Mutating a minibinder against an actinomycete NTP pyrophosphatase

The site posed a problem of mixed chemistry. Leucine, tryptophan and proline side chains lay among acidic and basic residues on a largely helical surface, so a binder had to cover nonpolar patches while leaving the neighboring charges paired or solvated. The target was a house-cleaning NTP pyrophosphatase from Actinomycetes, a type of enzyme that removes non-canonical nucleotides.

Target sequence: MDIEALSEQVEAVSAGYAAAFGIDRDEPWFLLKLQEEMGELTQAYLMLRGLARTKGRTSEERDAAFRAEVADVFCHVLLLARAHDVDLPAEIGRKWLSRLEVPCRLDPPGSGAPPGPA

Starting minibinder, 91 residues: GGRFDENPDLYQAAKFRLSLQQKLAREGTEESEELASDVQYALQFLTLAAADDDEEIIEAMVKLIKELMKSGDLSPKESAKKIRDFVRENR

Backbone model:
């Protein structure tokens, strides 16, 4: 499943959740929810590494919780990006993937210009 | 984790904190930028307290923010200093 398809499905779930619970997803909601999920991820990481109280969870439950929080953070990035019309593949291509050198950069005339500045 | 979804007072407090950070960043002075960073750190402190189910910290922070919203006479810098001091006293 590509990022666009995930973004659409995650939006449908989030919108349904908001409607069911009377949540107004106003403009700052997307950023603030992402920040909340970062806190949840941090706590799950500390529990996973034995650096915080386990709250009675088994090792398997802590691993599952950590994996779930990673997914939650990513979904909230998708929601925030969608809310602001951020083209994630294009931005990733420009900022990150442009740093992947073409391994077979052949030397034809006028080719192989380096990526533009970030 | 849905505390911002389930607790309107906490969410309103988070929005006030964000608005305060924005006002401080727009001033552009060294003091205002330092206070904006302190207010940003306070959000991280609050979200970790929420993840840890620290109801006393959550309730105390919400109470502080509600008093700041009602005061009307405090500048953004004065409000930010009160938030900074709360975090320093409770970390």
């Amino acid at each position: 499943m590509d990022i666009e398809a995930l973004s659409e499905q995650v939006e449908a779930v989030s919108a349904g959740y908001a409607a069911a619970f009377g949540i107004d997803r106003d403009e700052p909601w997307f950023l603030l929810k992402l920040q909340e999920e970062m806190g949840e991820l941090t706590q799950a990481y500390l529990m996973l590494r034995g650096l915080a109280r386990t709250k009675g969870r088994t090792s398997e439950e802590r691993d599952a919780a950590f994996r779930a929080e990673v997914a939650d953070v990513f979904c909230h990035v998708l929601l925030l990006a969608r809310a602001h019309d951020v083209d994630l593949p294009a931005e990733i291509g420009r900022k990150w993937l442009s740093r992947l050198e073409v391994p077979c950069r052949l030397d034809p005339p006028g080719s192989g210009a380096p990526p533009g500045p970030a | 984790g849905g505390r911002f979804d389930e607790n309107p007072d906490l969410y309103q407090a988070a929005k006030f904190r964000l608005s305060l950070q924005q006002k401080l960043a727009r001033e552009g002075t060294e003091e205002s930028e330092e206070l904006a960073s302190d207010v940003q750190y306070a959000l991280q402190f609050l979200t970790l307290a929420a993840a840890d189910d620290d109801e006393e910290i959550i309730e105390a922070m919400v109470k502080l923010i509600k008093e700041l919203m009602k005061s009307g006479d405090l500048s953004p810098k004065e409000s930010a200093k009160k938030i900074r001091d709360f975090v320093r006293e409770n970390r």

All structures and outcomes described here were predicted by computation, and none was measured. The starting binder met the target through its N-terminal loop, its first two helices and the loop after helix 2. Each mutant was made from, and compared with, the best design at that point, called the template.

1. With L48K in the binder, predicted affinity roughly matched that of the template. Leu48, in helix 2, had rested against target Gly39 and Thr42. The lysine mutant could not be placed reliably, so its contacts could not explain why a charge was tolerated. The template was kept.

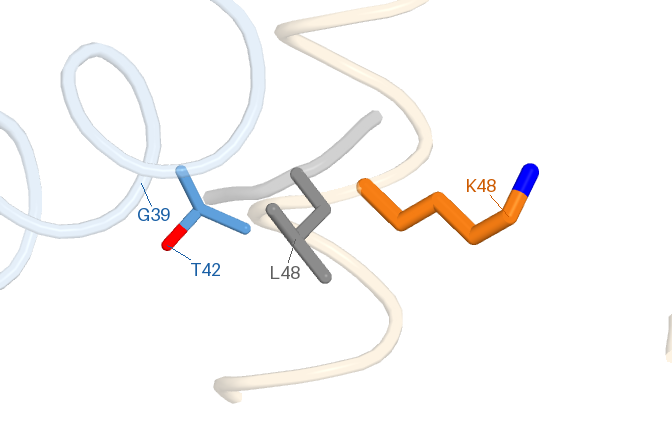
L48K beside target Gly39 and Thr42, with the old side chain in gray, the new one in orange and target residues in blue. Only one of the repeated predictions is pictured each time, with dashes for its possible hydrogen bonds; the description keeps to bonds found in a majority of the models.

2. With G1K, D5P, R17F and Q40H, the binder was predicted to hold the target less firmly. In the binder's loop, Gly1 had made a backbone hydrogen bond to target Lys33, while Asp5 had formed a salt bridge with that lysine, hydrogen-bonded to target Trp29 and lain against Tyr17 and Ile23. The binder's helical residues Arg17 and Gln40 had only grazed the target. No dependable binding geometry emerged. Losing the Asp5 carboxylate was a plausible cause, though no mutation was isolated, and all were discarded.

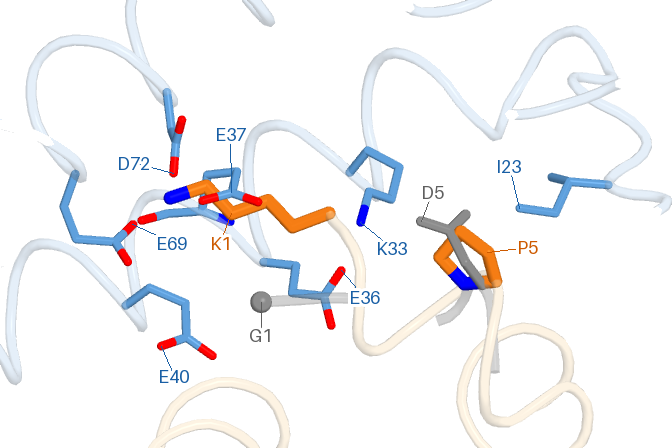
D5P and G1K overlaid on the template's pose, with target residues including Ile23, Lys33, Glu36 and Glu37.

3. Y11R, L18F, A51L and D53N together gave what was likely a poorer binder than the template, according to the prediction. In helix 1, binder Tyr11 had hydrogen-bonded to target Asp26 and the Trp29 backbone while covering Trp29 and Leu32, and binder Leu18 had brushed the nearby nonpolar patch. Binder Ala51 had sat against target Glu40, and binder Asp53 had paired with target Lys55. The mutant's placement was uncertain, and the cost could not be divided among the mutations. None was retained.

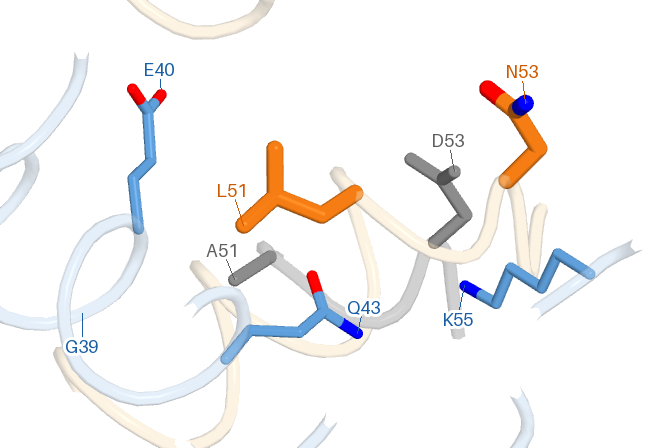
A51L and D53N with target Gly39, Glu40, Gln43 and Lys55.

4. Y11M was annotated as affinity-reducing in the prediction. Methionine kept nonpolar bulk but had neither the flat ring that had covered target Trp29 and Leu32 nor a hydroxyl for Asp26. Although the new contacts were unresolved, this suggested that hydrophobicity alone was insufficient here. The template kept Tyr11.

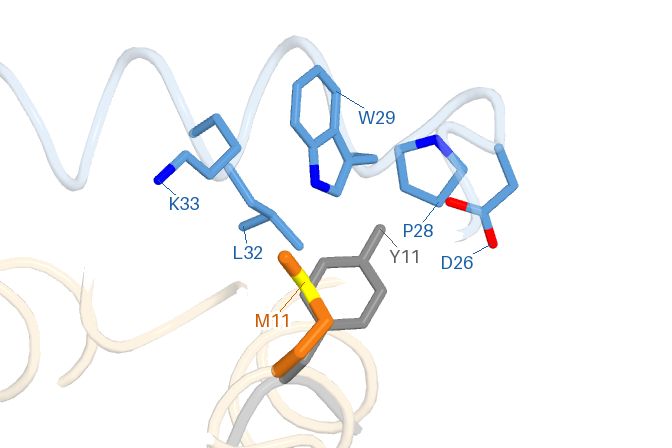
Y11M with target Asp26, Pro28, Trp29, Leu32 and Lys33.

5. For the K15A mutant, computed affinity decreased relative to the template. Binder Lys15, a helical turn beyond Tyr11, had formed a salt bridge with target Asp26 and leaned on Pro28. Alanine lacked both the charge and the reach, which probably accounted for the decline, although its own position was poorly defined. Lysine stayed.

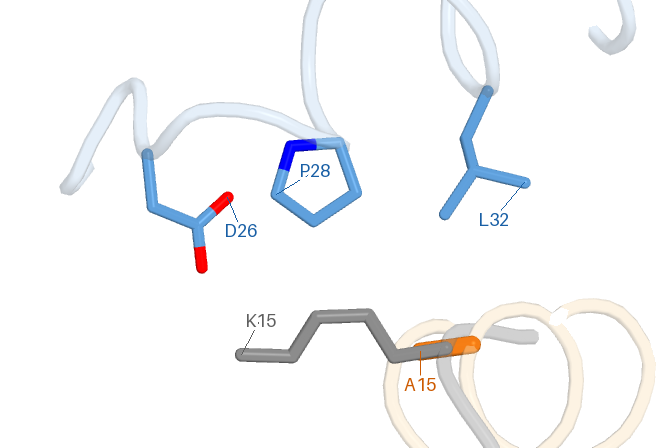
K15A with target Asp26, Pro28 and Leu32.

6. With T47A, the modelled binder held the target less firmly. Thr47, in binder helix 2, had fitted against target Glu36. Alanine removed a hydroxyl and a methyl group, perhaps leaving too little side chain to support that contact. No trustworthy complex was available to check this, and the mutation was dropped.

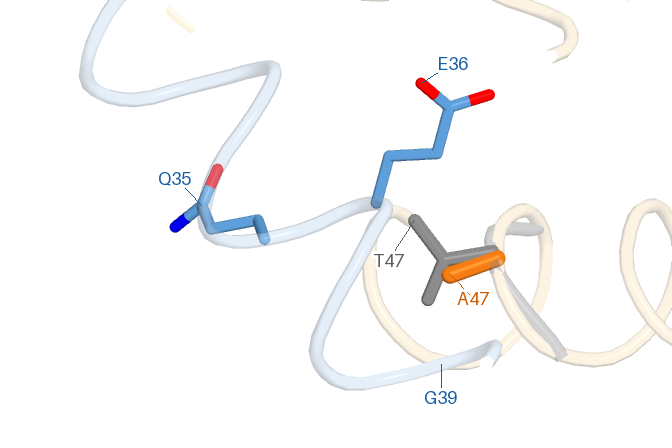
T47A superimposed on the template's pose, with target Gln35, Glu36 and Gly39.

7. L48Y left the binder likely on par with the template in predicted affinity. Where leucine had met target Gly39 and Thr42, tyrosine lay against Thr42, Gln43 and Leu46 and hydrogen-bonded to Gln43. Binder Arg17 also gained a hydrogen bond to target Gln35. These additions brought no clear benefit, possibly because exposed hydrogen bonds largely replace bonds to water. The template was unchanged.

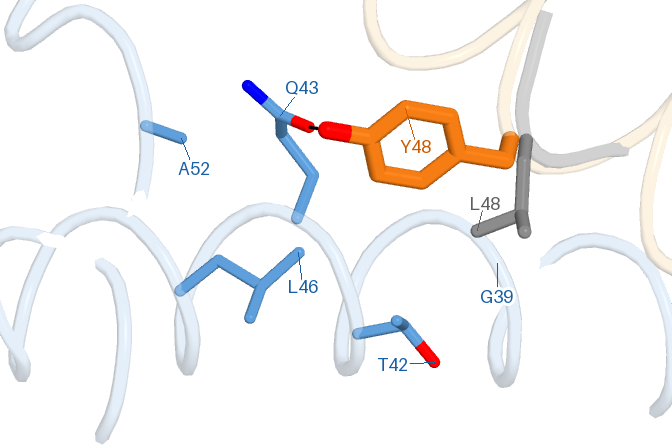
L48Y with target Gly39, Thr42, Gln43, Leu46 and Ala52.

8. Y11R, this time alone, was computed to be affinity-reducing. Arginine could in principle have paired with target Asp26, but no convincing arrangement was found. Its flexible, charged side chain was presumably a poor substitute for a ring over target Trp29 and Leu32. The mutation was rejected, and it may also have contributed to the result for mutant 3.

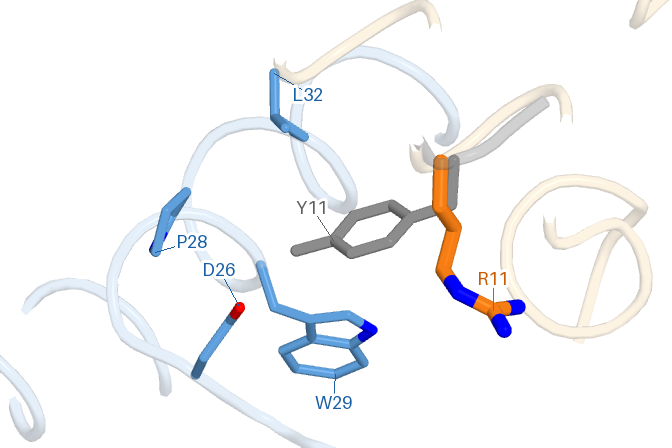
Y11R with target Asp26, Pro28, Trp29 and Leu32.

9. For T47S, expected affinity was about level with the template's. Serine only skimmed target Gln35, Glu36 and Gly39, whereas threonine had pressed against Glu36, and binder Arg17 gained a hydrogen bond to target Gln35. Set beside T47A, this suggested that the methyl group was dispensable when a hydroxyl remained, although the contacts did not show why. The template kept threonine.

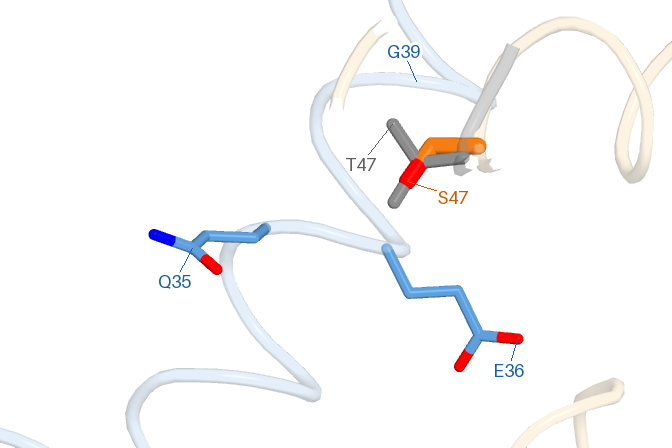
T47S with target Gln35, Glu36 and Gly39.

10. With L48W, the binder was predicted to hold the target about as firmly as before. Tryptophan kept the contact with target Thr42 but not Gly39. Binder Asp5 gained a hydrogen bond to target Tyr17, while binder Thr47 and Ala51 lost their packing against target Glu36 and Glu40, respectively. Gains and losses may have offset each other, and the mutation was not adopted.

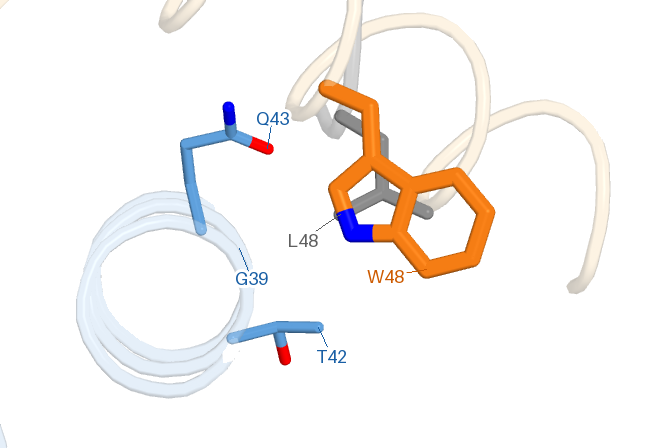
L48W with target Gly39, Thr42 and Gln43.

11. F4K gave a likely poorer binder than the template, as modelled. Phe4, in the binder's N-terminal loop, had nestled against target Leu32 and Glu36, with a backbone hydrogen bond to Glu36. Lysine offered a complementary charge for that glutamate, yet the mutant had no well-defined binding mode. Ring packing appeared to matter more than charge here, and Phe4 was retained.

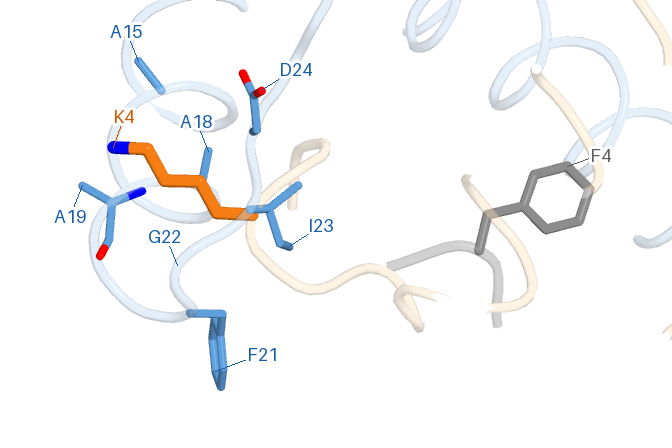
F4K laid onto the template's pose, with target residues including Phe21, Gly22, Ile23 and Asp24.

12. The combination of G1W, D5K, L18Y and L48M was predicted to be affinity-reducing. The mutant's contacts could not be established. D5K put a positive charge where binder Asp5 had paired with target Lys33, making repulsion a reasonable suspect. Added bulk at binder positions 1 and 18, or the change at 48, could also have contributed. The set was discarded.

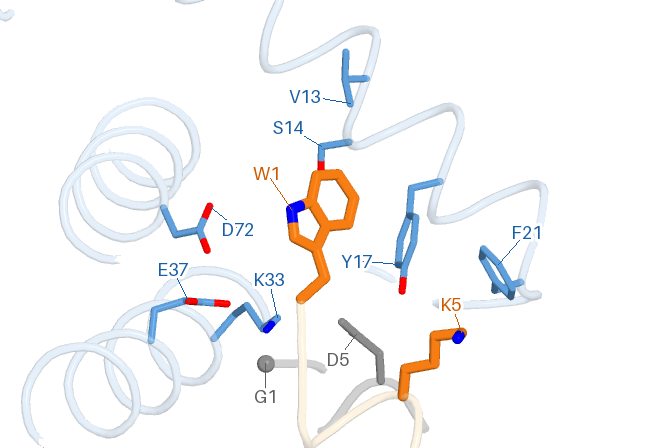
G1W and D5K with target residues including Tyr17, Phe21, Lys33 and Glu37.

13. For R3N, computed affinity approximately matched the template's. Arg3, in the binder's loop, had engaged target Glu36 through a backbone hydrogen bond, which need not depend on the side chain. That could explain the tolerance, but the mutant's geometry was too uncertain to confirm that the bond survived. Arginine stayed.

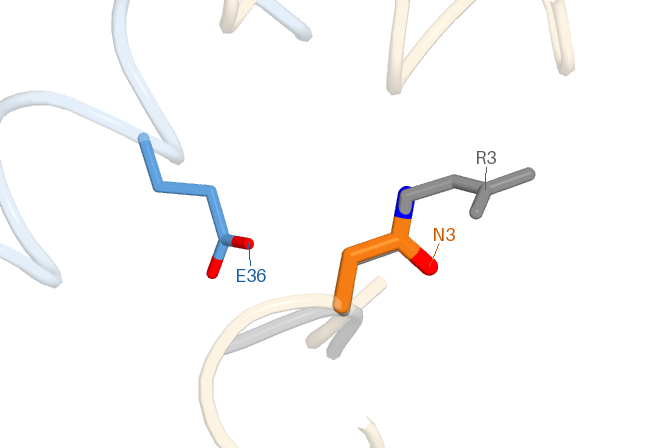
R3N with target Glu36.

14. With R17M, the binder was predicted to hold the target far more firmly. Arg17, in binder helix 1, had made only glancing contact with target Leu32 and Gln35. Methionine made no persistent target contact, but binder Gln40 gained a hydrogen bond to target Gln35. The contacts alone hardly explained so large a gain. Replacing a charged group at the edge of the interface may have improved the binder's own packing or allowed neighboring side chains to settle. This mutant became the template.

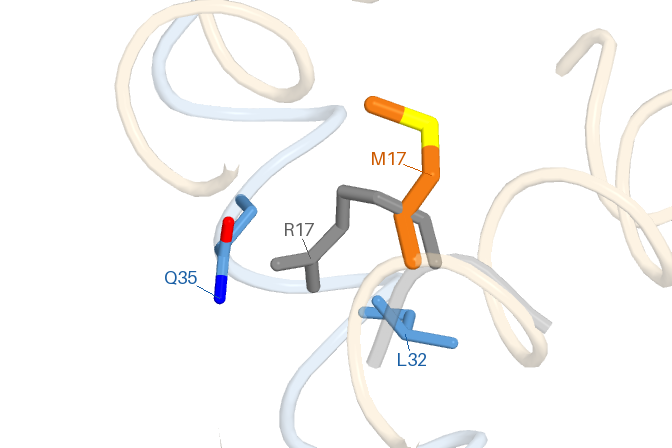
R17M with target Leu32 and Gln35.

15. G2N yielded a likely better binder than the new template, by prediction. Binder Gly2 had lightly touched target Lys33 and Glu36, and asparagine did the same while also brushing target Tyr17. Binder Asp5 regained the packing against that tyrosine seen in the starting design. Because asparagine is less flexible than glycine, it may have steadied the loop. G2N was carried forward alongside R17M.

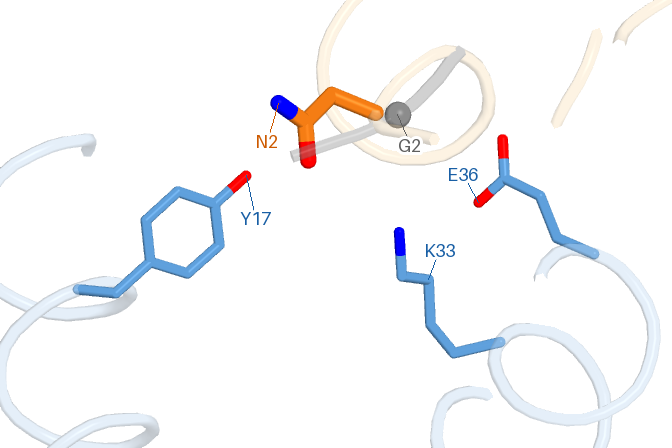
G2N with target Tyr17, Lys33 and Glu36.

16. Y11N was annotated as strongly affinity-reducing in the computation. Asparagine could form hydrogen bonds, but was probably too short to reproduce those of tyrosine with target Asp26 and Trp29, and too polar to cover Leu32. No reliable complex emerged. With the methionine and arginine results, this implied that the position needed a ring and a polar tip together. Tyr11 remained.

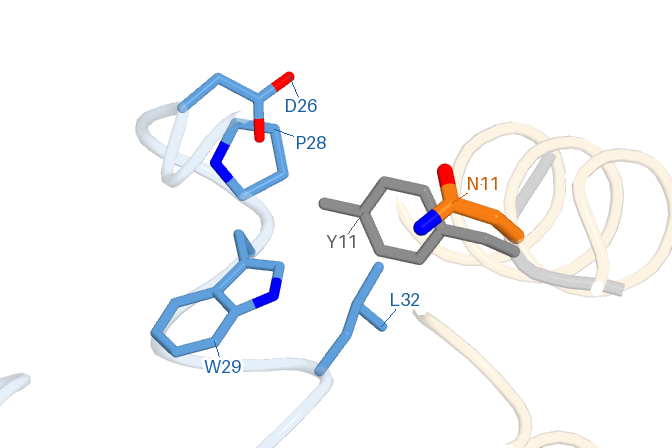
Y11N with target Asp26, Pro28, Trp29 and Leu32.

17. With F4Y, K23E, E33Q and T47P, predicted affinity increased relative to the template. Binder Tyr4 preserved the packing against target Leu32 and Glu36 and the backbone hydrogen bond to Glu36. Binder Pro47 sat against target Gln35 and Glu36, as threonine had in the template. Binder positions 23 and 33, in helices 1 and 2, had no lasting target contact before or after. Binder Lys15 lost a contact with target Leu32, and binder Gln40 lost its hydrogen bond to target Gln35, so that bond was apparently dispensable. The contacts did not explain the gain, and no single mutation could be credited. All four entered the template.

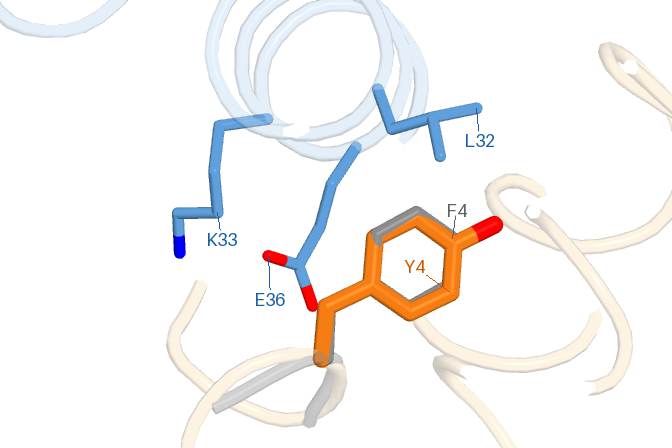
F4Y with target Leu32, Lys33 and Glu36.

18. With E89R, the binder was expected to hold the target about as firmly as the template did. Position 89 lay in binder helix 4, and neither glutamate nor arginine made sustained contact with the target, consistent with a charge reversal too distant to matter. The mutation was not kept.

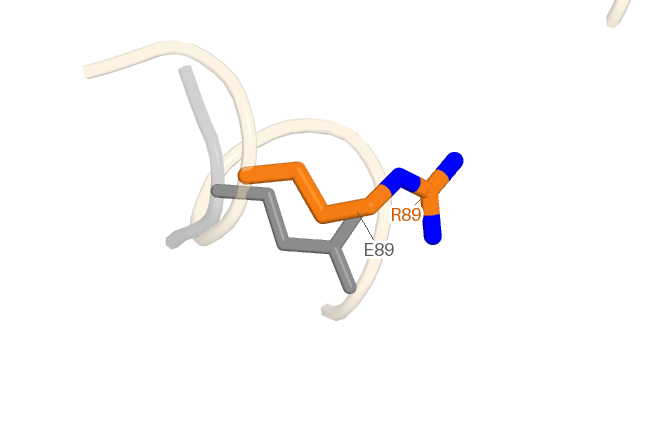
E89R, with no target residue near enough to be drawn.

The best design overall was mutant 17, which carried G2N, F4Y, R17M, K23E, E33Q and T47P. It was predicted to bind far better than the starting design, and its interface was modelled with confidence.

Final sequence: GNRYDENPDLYQAAKFMLSLQQELAREGTEESQELASDVQYALQFLPLAAADDDEEIIEAMVKLIKELMKSGDLSPKESAKKIRDFVRENR

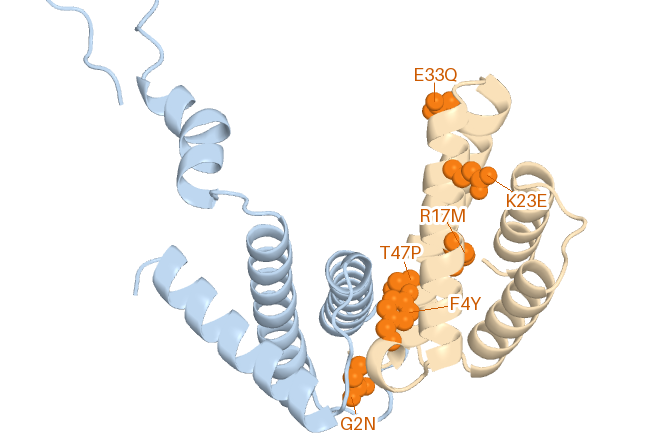
The whole final complex, with the target in pale blue, the binder in pale orange and side chains that differ from the start as orange spheres.

Taken together, the predictions favored a binder that covered the target's nonpolar patch and paired with the charges around it. In helix 1, that meant tyrosine at 11 to cover target Trp29 and Leu32 while bonding to Asp26, and lysine at 15 to reach the same aspartate. Binder Ala14 and Leu18 completed the nonpolar cover. Methionine was strongly preferred to arginine at binder position 17, apparently for indirect reasons.

In the N-terminal loop, the predictions favored an aromatic ring at 4 against target Leu32 and Glu36, and asparagine over glycine at 2. Binder Asp5 engaged target Tyr17, Trp29 and Lys33 and seemed worth preserving, although it was changed only in combinations. In helix 2, position 47 accepted threonine, serine or, alongside other mutations, proline, while position 48 tolerated lysine and large aromatics without clear gain. Binder Asp52 and Asp53 supplied acidic partners for target Arg53 and Lys55 in the final model, though neither was tested alone. The changes to avoid, by these predictions, were replacing Tyr11, trimming position 15 or 47 to alanine, putting lysine at 4 and, less certainly, removing the negative charge at 5.